# An antibody Fv against an Okeania L,D-transpeptidase

The site on this L,D-transpeptidase, from an unclassified Okeania, poses a problem of mixed chemistry. Its strands interleave carboxylates with hydrophobic side chains, and tryptophans lie on a neighboring helix and loop. A binder must cover the nonpolar patches without stranding a charge away from water.

Target sequence, possibly a single domain: MKHNIWTIGFLTGLILSLSNIDKAVTVRSESVDNLAQSQDIARSAKLTASQLKWLVSIDKKKIELGEKSKKSIDEFKVIVPTFIPPGFNVDDLEIIDNNSELSYRIVYRNSNNSCFYLIKTTNLKPRQPPDYGVKVWEVVEVDSPILGKVYLDYYQSGVISSQSCIRLRTSENIEFESPVWAQKCKVISMQEAVKIIESLQYLNP

Starting Fv: VH: EVQLVESGGGLVQPGGSLRLSCAASGFKGNSRPSHWVRQAPGKGLEWVASINLGTGETYYADSVKGRFTISADTSKNTAYLQMNSLRAEDTAVYYCARESFRYKNSMAYWGQGTLVTVSS VL: DIQMTQSPSSLSASVGDRVTITCRASQSISPFLAWYQQKPGKAPKLLIYSGTNLASGVPSRFSGSRSGTDFTLTISSLQPEDFATYYCQQFGEDPETFGQGTKVEIK

Co-folded model of the target and the binder:
Amino acid sequence: MKHNIWTIGFLTGLILSLSNIDKAVTVRSESVDNLAQSQDIARSAKLTASQLKWLVSIDKKKIELGEKSKKSIDEFKVIVPTFIPPGFNVDDLEIIDNNSELSYRIVYRNSNNSCFYLIKTTNLKPRQPPDYGVKVWEVVEVDSPILGKVYLDYYQSGVISSQSCIRLRTSENIEFESPVWAQKCKVISMQEAVKIIESLQYLNP
Amino acid sequence: EVQLVESGGGLVQPGGSLRLSCAASGFKGNSRPSHWVRQAPGKGLEWVASINLGTGETYYADSVKGRFTISADTSKNTAYLQMNSLRAEDTAVYYCARESFRYKNSMAYWGQGTLVTVSS
Amino acid sequence: DIQMTQSPSSLSASVGDRVTITCRASQSISPFLAWYQQKPGKAPKLLIYSGTNLASGVPSRFSGSRSGTDFTLTISSLQPEDFATYYCQQFGEDPETFGQGTKVEIK
């Protein structure tokens, strides 16, 4: 066992070496496990080192919640998908970080110009289901480890060429959609969307 | 908070050139579309040009095609409008505007404008 | 090109009045219409995005609605600070175009 070989080698030195080895192994083990888990999640989300650094800079920031008389302090927890469909990479990351709002958007795209995005924000008002002028063709229930039971709508947008779209039905502070309309890209499949939502994880659990 | 600050307006003779700048602050990232919108004295708003900061794609109103060029320096978070072959009808307050991922398909942020006067 | 026809071009109203401004698109542009308020000497301010959604910080007396190619901005009870010019803008098609504006004046 590698740990035993290392410890045995150093244990033949001094009592201080034994104590230092034990402390180093403990600190190294905790540090490595925490760092490795976050790096595994970041790798699964296809984040570059720079993108991870940006998201870490807003993760676990303290935020005030509630009304004036019952304010509480909570933490902003970054979530990312850990299933990314084959061929997709992060196309864009944007952050708003100021005294009144904390938000990010991650856009994913593949070489066939299909795309989707995930937003988390402190300010997103609950979105009503599609109403007027929108045909919802399919609704799929999805279990998310982060969001619980949620719904994906497959619907047809009446804007520009009647494009097919997928969206996460109402969540207070999370938005997921495909395609990203302003980028003139194509919708992903419902199967892909379901896997993405099922794969949501905290960046730093 | 997000802030947009235009600069570079002034008085110029017909046929002259001017370069407008729009410096943005209060966010990180490089995909936010940037727009120029002008308003002639006593008139309404007129879209002039747009650039998608993520893809580099540019779009122009017919009235300015071939004369105006929109560009950006994402490292400085600044968009530019190069205006050549200026005409009297280009006289206006020029606003820069930015979309937000929070307010789909709208110009969520506006600068206070910079005046361009084209006159002999 | 999509034409946005705004009506009326101006109106006079008193504090407390209900005000309705209409913007008609020459073609279907589904939900991608925005409304802006502009006061003299100031930049436009976003009121409504995607036809019906109120931007953050905008008073609830403002509302947007749609019927076909007709979009409506309503101010349920006009306040002194609401005397301004209002513009619609379509985002669904290139080029992005504004309505001509509606000036709301004190009666």

No assay stands behind this account; every structure and every effect on binding is a model's prediction. Residues are numbered sequentially along each chain, not by an antibody scheme. Binder residues are marked heavy-chain or light-chain, and all others belong to the target. Each variant is made from, and compared with, the working design, the best so far.

## The strand face and its flanking loops

The pair heavy-chain Phe101Leu + light-chain Phe32Trp appears to disfavor binding strongly. Heavy-chain Phe101, in CDR-H3, lies across Glu94, Ile96, Ser103, Tyr104, Arg105 and Ile119, while light-chain Phe32, in CDR-L1, rests against Trp181. Leucine may cover too little of the strands, or tryptophan may crowd its neighbor, but the variant yields no reliable structure to check.

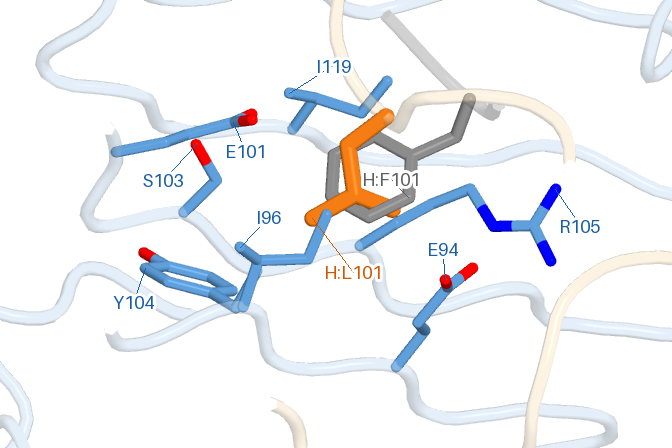
Heavy-chain Phe101Leu near target Glu94, Ile96 and Tyr104, with the old side chain gray, the new one orange and target residues blue. These views use one predicted model apiece and draw its polar contacts as dashes; the text follows the consensus of the predictions, so the two can differ.

The binder carrying heavy-chain Arg32Gly + light-chain Pro31Ile is predicted to underperform the working design. The arginine, in CDR-H1, packs against Glu94 and forms a salt bridge with it; the proline, in CDR-L1, meets Val159. The new binding mode is uncertain, although glycine clearly cannot supply the arginine's charge.

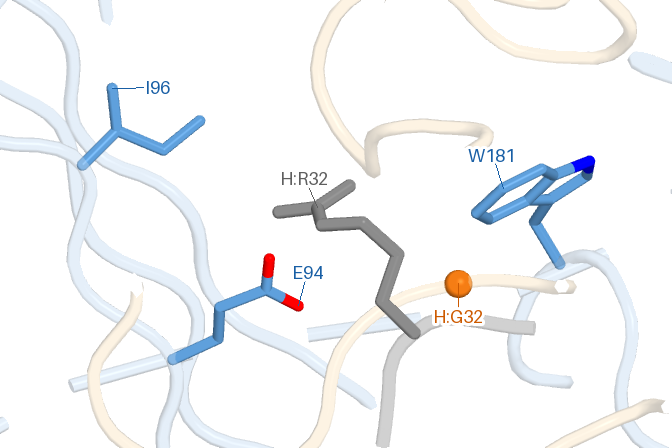
Heavy-chain Arg32Gly with target Glu94, Ile96 and Trp181.

With heavy-chain Ser31Gly, the binder likely ranks below the working design. This CDR-H1 serine hydrogen-bonds to Asp92, Glu94 and Arg105. Glycine only grazes the acids, and the binder shifts. Since the change stands alone, it suggests that a small hydroxyl, able to donate and accept hydrogen bonds, suits this charged cluster.

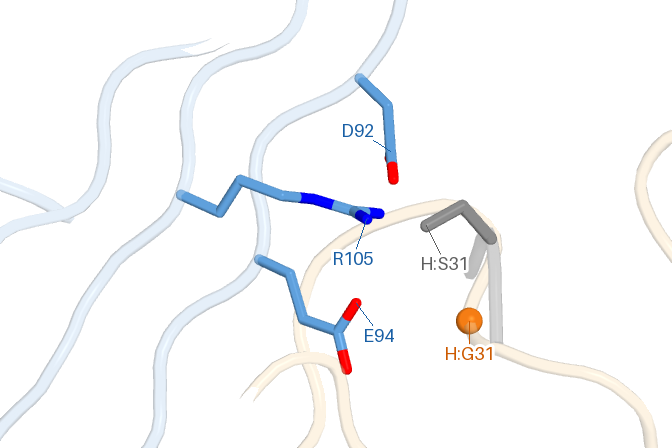
Heavy-chain Ser31Gly with target Asp92, Glu94 and Arg105.

For light-chain Ser30Ala + Pro31Ile, the predicted outcome is a loss of affinity. Both original residues lean on Val159. Nonpolar replacements might seem to suit a valine, but they also remove a hydroxyl and the proline's restraint on the backbone. No dependable placement emerges, so the cause stays open.

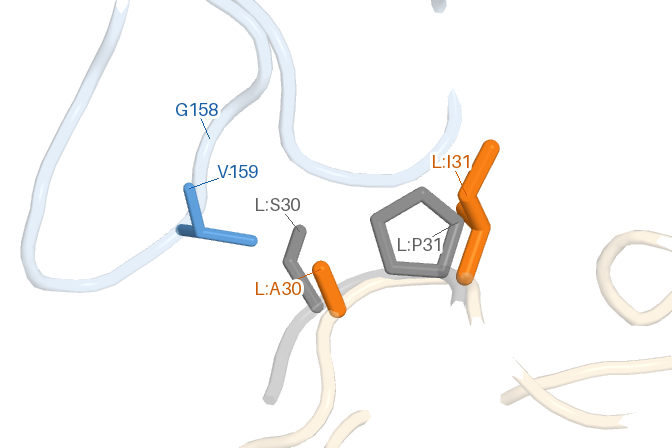
Light-chain Ser30Ala + Pro31Ile with target Gly158 and Val159.

With heavy-chain Tyr109Val + light-chain Phe91Leu applied, binding is presumably reduced. These rings, in CDR-H3 and CDR-L3, only brush Ile96 and Trp181 respectively, and the variant cannot be placed with confidence. Such faint contacts do not explain the decline; one ring or both may help support the binder's loops.

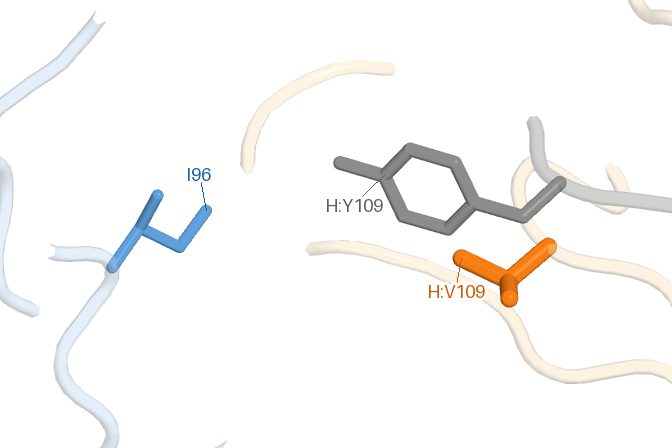
Heavy-chain Tyr109Val with target Ile96.

The next variant is heavy-chain Asn105Met + light-chain Pro31Leu, and the modelled outcome is essentially no change in binding. Methionine, in CDR-H3, takes over the packing on Trp181, and leucine that on Val159. The binder shifts, and heavy-chain Ser31 loses its hydrogen bond to Arg105. The added hydrophobic bulk brings no evident net benefit.

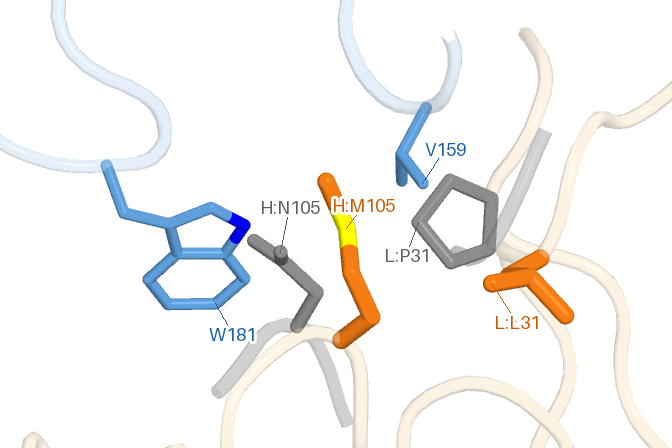
Heavy-chain Asn105Met + light-chain Pro31Leu with target Val159 and Trp181.

Taken together, heavy-chain Gly29Thr + light-chain Phe32Lys appear to disfavor binding sharply. The CDR-H1 glycine sits just within reach of Trp54, Leu93 and Glu94, where a branched side chain may not fit. Lysine replaces the ring against Trp181 with a flexible, charged chain. Without a trustworthy structure, either could be responsible.

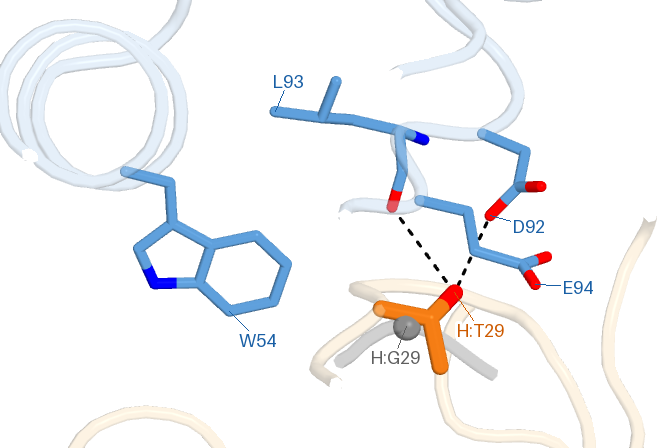
Heavy-chain Gly29Thr with target Trp54, Asp92, Leu93 and Glu94.

## CDR-H3 beside Glu101 and Thr121

A binder bearing heavy-chain Arg102His + light-chain Phe32Val is expected to fall far short of the working design. The arginine packs on Glu101 and Thr121, pairs its charge with Glu101 and hydrogen-bonds to the Asn123 backbone. Histidine is shorter and mostly neutral, and valine offers Trp181 less surface than phenylalanine. The model settles on no clear arrangement.

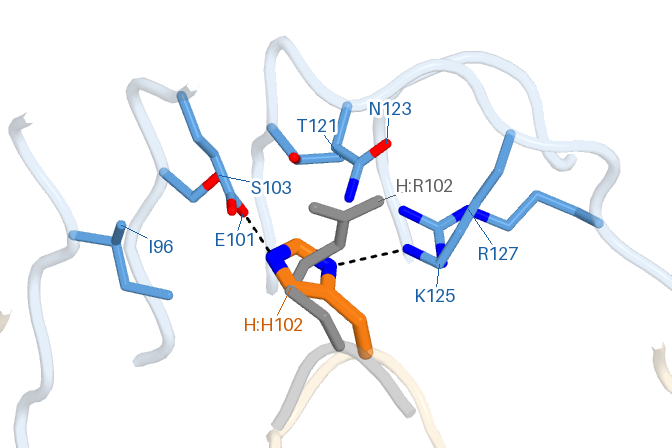
Heavy-chain Arg102His with target Glu101, Thr121 and Asn123.

With heavy-chain Lys28Leu + Arg102His, the binder likely ranks far below the working design. The CDR-H1 lysine lies against Trp54 and makes a backbone-to-backbone hydrogen bond with Ile95. Leucine could keep that bond in principle, but the complex is too uncertain to tell. Histidine has now featured in two steep declines, though never alone.

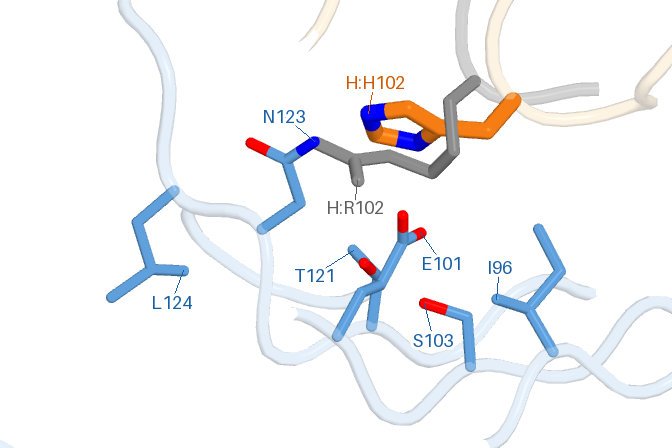
Heavy-chain Arg102His with target Ile96, Glu101, Thr121 and Asn123.

For heavy-chain Arg102Leu, the prediction is a gain of affinity. The salt bridge to Glu101 goes, but leucine packs on Ile96, Thr121 and Asn123, and its backbone hydrogen-bonds to Lys125. Elsewhere, heavy-chain Gly26 forms a backbone hydrogen bond with Asp97, heavy-chain Lys28 bonds to Ser57, and heavy-chain Lys104 settles against Trp181.

The position evidently does not require a charge. An aliphatic side chain probably fits this patch at a lower cost in lost hydration than arginine or the polar histidine ring. The change enters the working design.

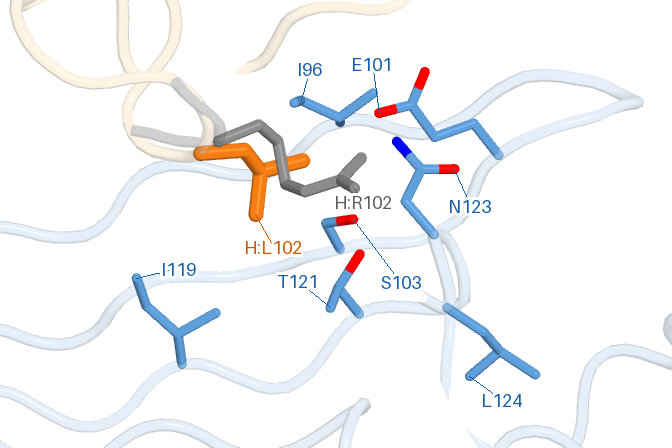
Heavy-chain Arg102Leu with target Ile96, Glu101, Thr121 and Asn123.

## The Trp54 and Trp181 flanks

With heavy-chain Gly29Ser + light-chain Phe32Tyr applied, binding is presumably weakened. Serine packs on Glu94, and heavy-chain Leu102 reaches Glu101. However, heavy-chain Arg32 stops packing on Glu94, and the bond from heavy-chain Gly26 to Asp97 disappears. The phenylalanine had come to touch both Val159 and Trp181, whereas tyrosine holds no lasting contact. Even small polar additions seem to unsettle these flanks, though their effects cannot be separated.

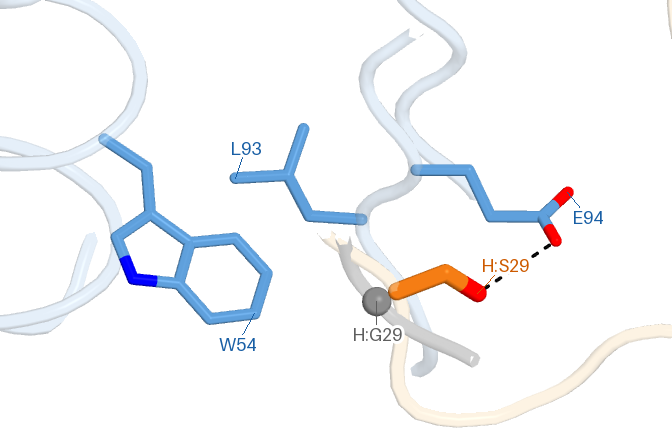
Heavy-chain Gly29Ser with target Trp54, Leu93 and Glu94.

The changes heavy-chain Asn105Asp + light-chain Ser30Asp are made, and the computed outcome is an improvement in binding. In the working design, the asparagine only skims Trp181 and the serine has no consistent partner. Heavy-chain Asp105 packs on Trp181 and hydrogen-bonds to it, plausibly through the indole NH, while light-chain Asp30 meets Ile160. Either may account for the gain, and both are carried forward.

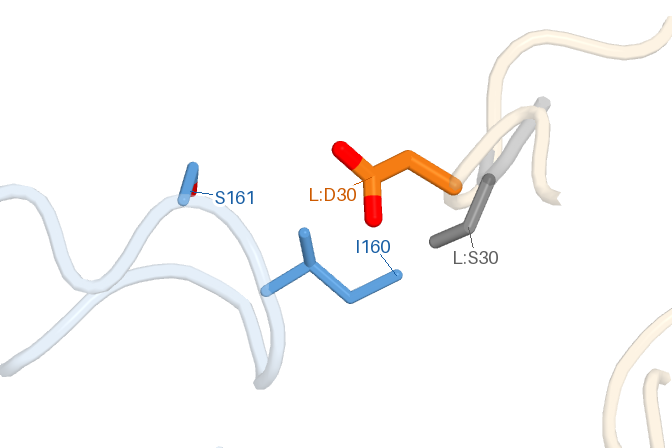
Light-chain Ser30Asp with target Ile160 and Ser161.

As a pair, heavy-chain Gly29Ala + Arg32Gly appear to disfavor binding heavily. Alanine gains packing on Trp54. The new glycine escapes the arginine's proximity to Arg105, but trades the Glu94 salt bridge for a backbone hydrogen bond. Heavy-chain Lys28 now packs on Ile95 and Asp97 yet approaches the like charge of Lys61. Heavy-chain Asp105 loses its packing on Trp181, as does light-chain Ser56 on Asn123. The missing salt bridge is a plausible cause, though alanine may also displace the loop.

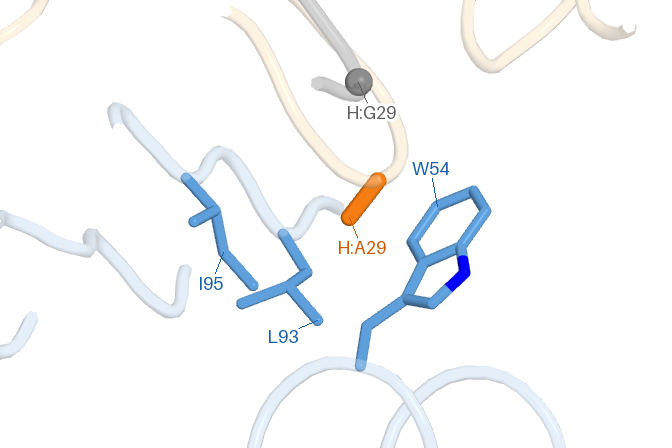
Heavy-chain Gly29Ala with target Trp54, Leu93 and Ile95.

The binder carrying light-chain Pro31Ile + Phe91Gln is predicted to outperform the working design. Neither original residue has a stable target contact at this stage. Isoleucine reaches Trp181, while glutamine stays unengaged. Heavy-chain Lys104 gains a hydrogen bond to Tyr117, and heavy-chain Tyr109 packs on Ile96 and bonds to Glu101, although light-chain Asp30 leaves Ile160.

The same isoleucine appeared earlier in two losing variants, so its value may depend on the surrounding changes, or the glutamine may drive the gain indirectly. Both are kept.

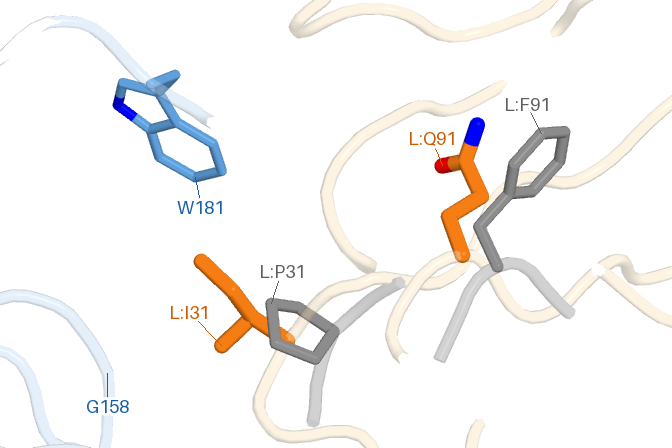
Light-chain Pro31Ile + Phe91Gln with target Gly158 and Trp181.

## The assembled interface

The best design combines heavy-chain Arg102Leu + Asn105Asp with light-chain Ser30Asp + Pro31Ile + Phe91Gln. It is predicted to bind far better than the start, through a confidently modelled interface.

Final Fv: VH: EVQLVESGGGLVQPGGSLRLSCAASGFKGNSRPSHWVRQAPGKGLEWVASINLGTGETYYADSVKGRFTISADTSKNTAYLQMNSLRAEDTAVYYCARESFLYKDSMAYWGQGTLVTVSS VL: DIQMTQSPSSLSASVGDRVTITCRASQSIDIFLAWYQQKPGKAPKLLIYSGTNLASGVPSRFSGSRSGTDFTLTISSLQPEDFATYYCQQQGEDPETFGQGTKVEIK

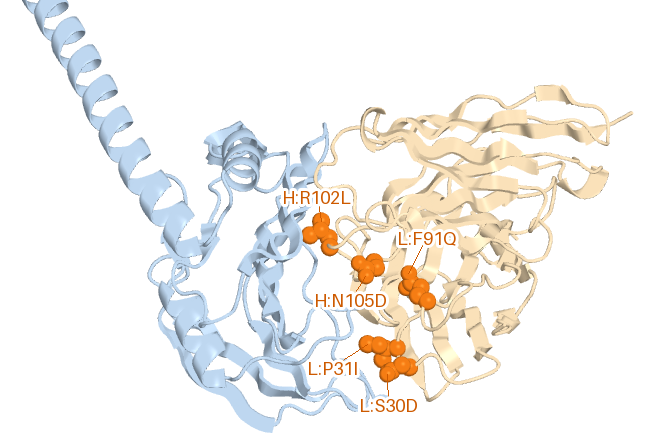
The final complex, with the target pale blue, the binder pale orange and side chains that differ from the start as orange spheres.

On the strands, the predictions favor a broad aromatic ring at heavy-chain 101 and an aliphatic side chain at heavy-chain 102, against Thr121 and Asn123. Heavy-chain Tyr109 serves both Ile96 and Glu101. The charged cluster suits a hydroxyl at heavy-chain 31 for Asp92 and arginine at heavy-chain 32 for Glu94. Heavy-chain Gly26 and Lys28 hold the strand edge through backbone hydrogen bonds.

Around Trp181, the favored arrangement is nonpolar packing from light-chain Ile31 and Phe32, with heavy-chain Lys104 reaching past to Tyr117 and Glu177. Light-chain Asp30 ends up bonded to the Ser161 backbone, and light-chain residues in and beside CDR-L2 line the loop from Asn123 to Gln128. Heavy-chain Asp105 and light-chain Gln91 belong to favorable pairs but show no clear target contact in the final complex.

The predictions argue most directly against glycine at heavy-chain 31. On evidence from paired changes only, they also discourage any tested side chain at heavy-chain 29, glycine at heavy-chain 32, histidine at heavy-chain 102, and replacing heavy-chain Phe101 or light-chain Phe32.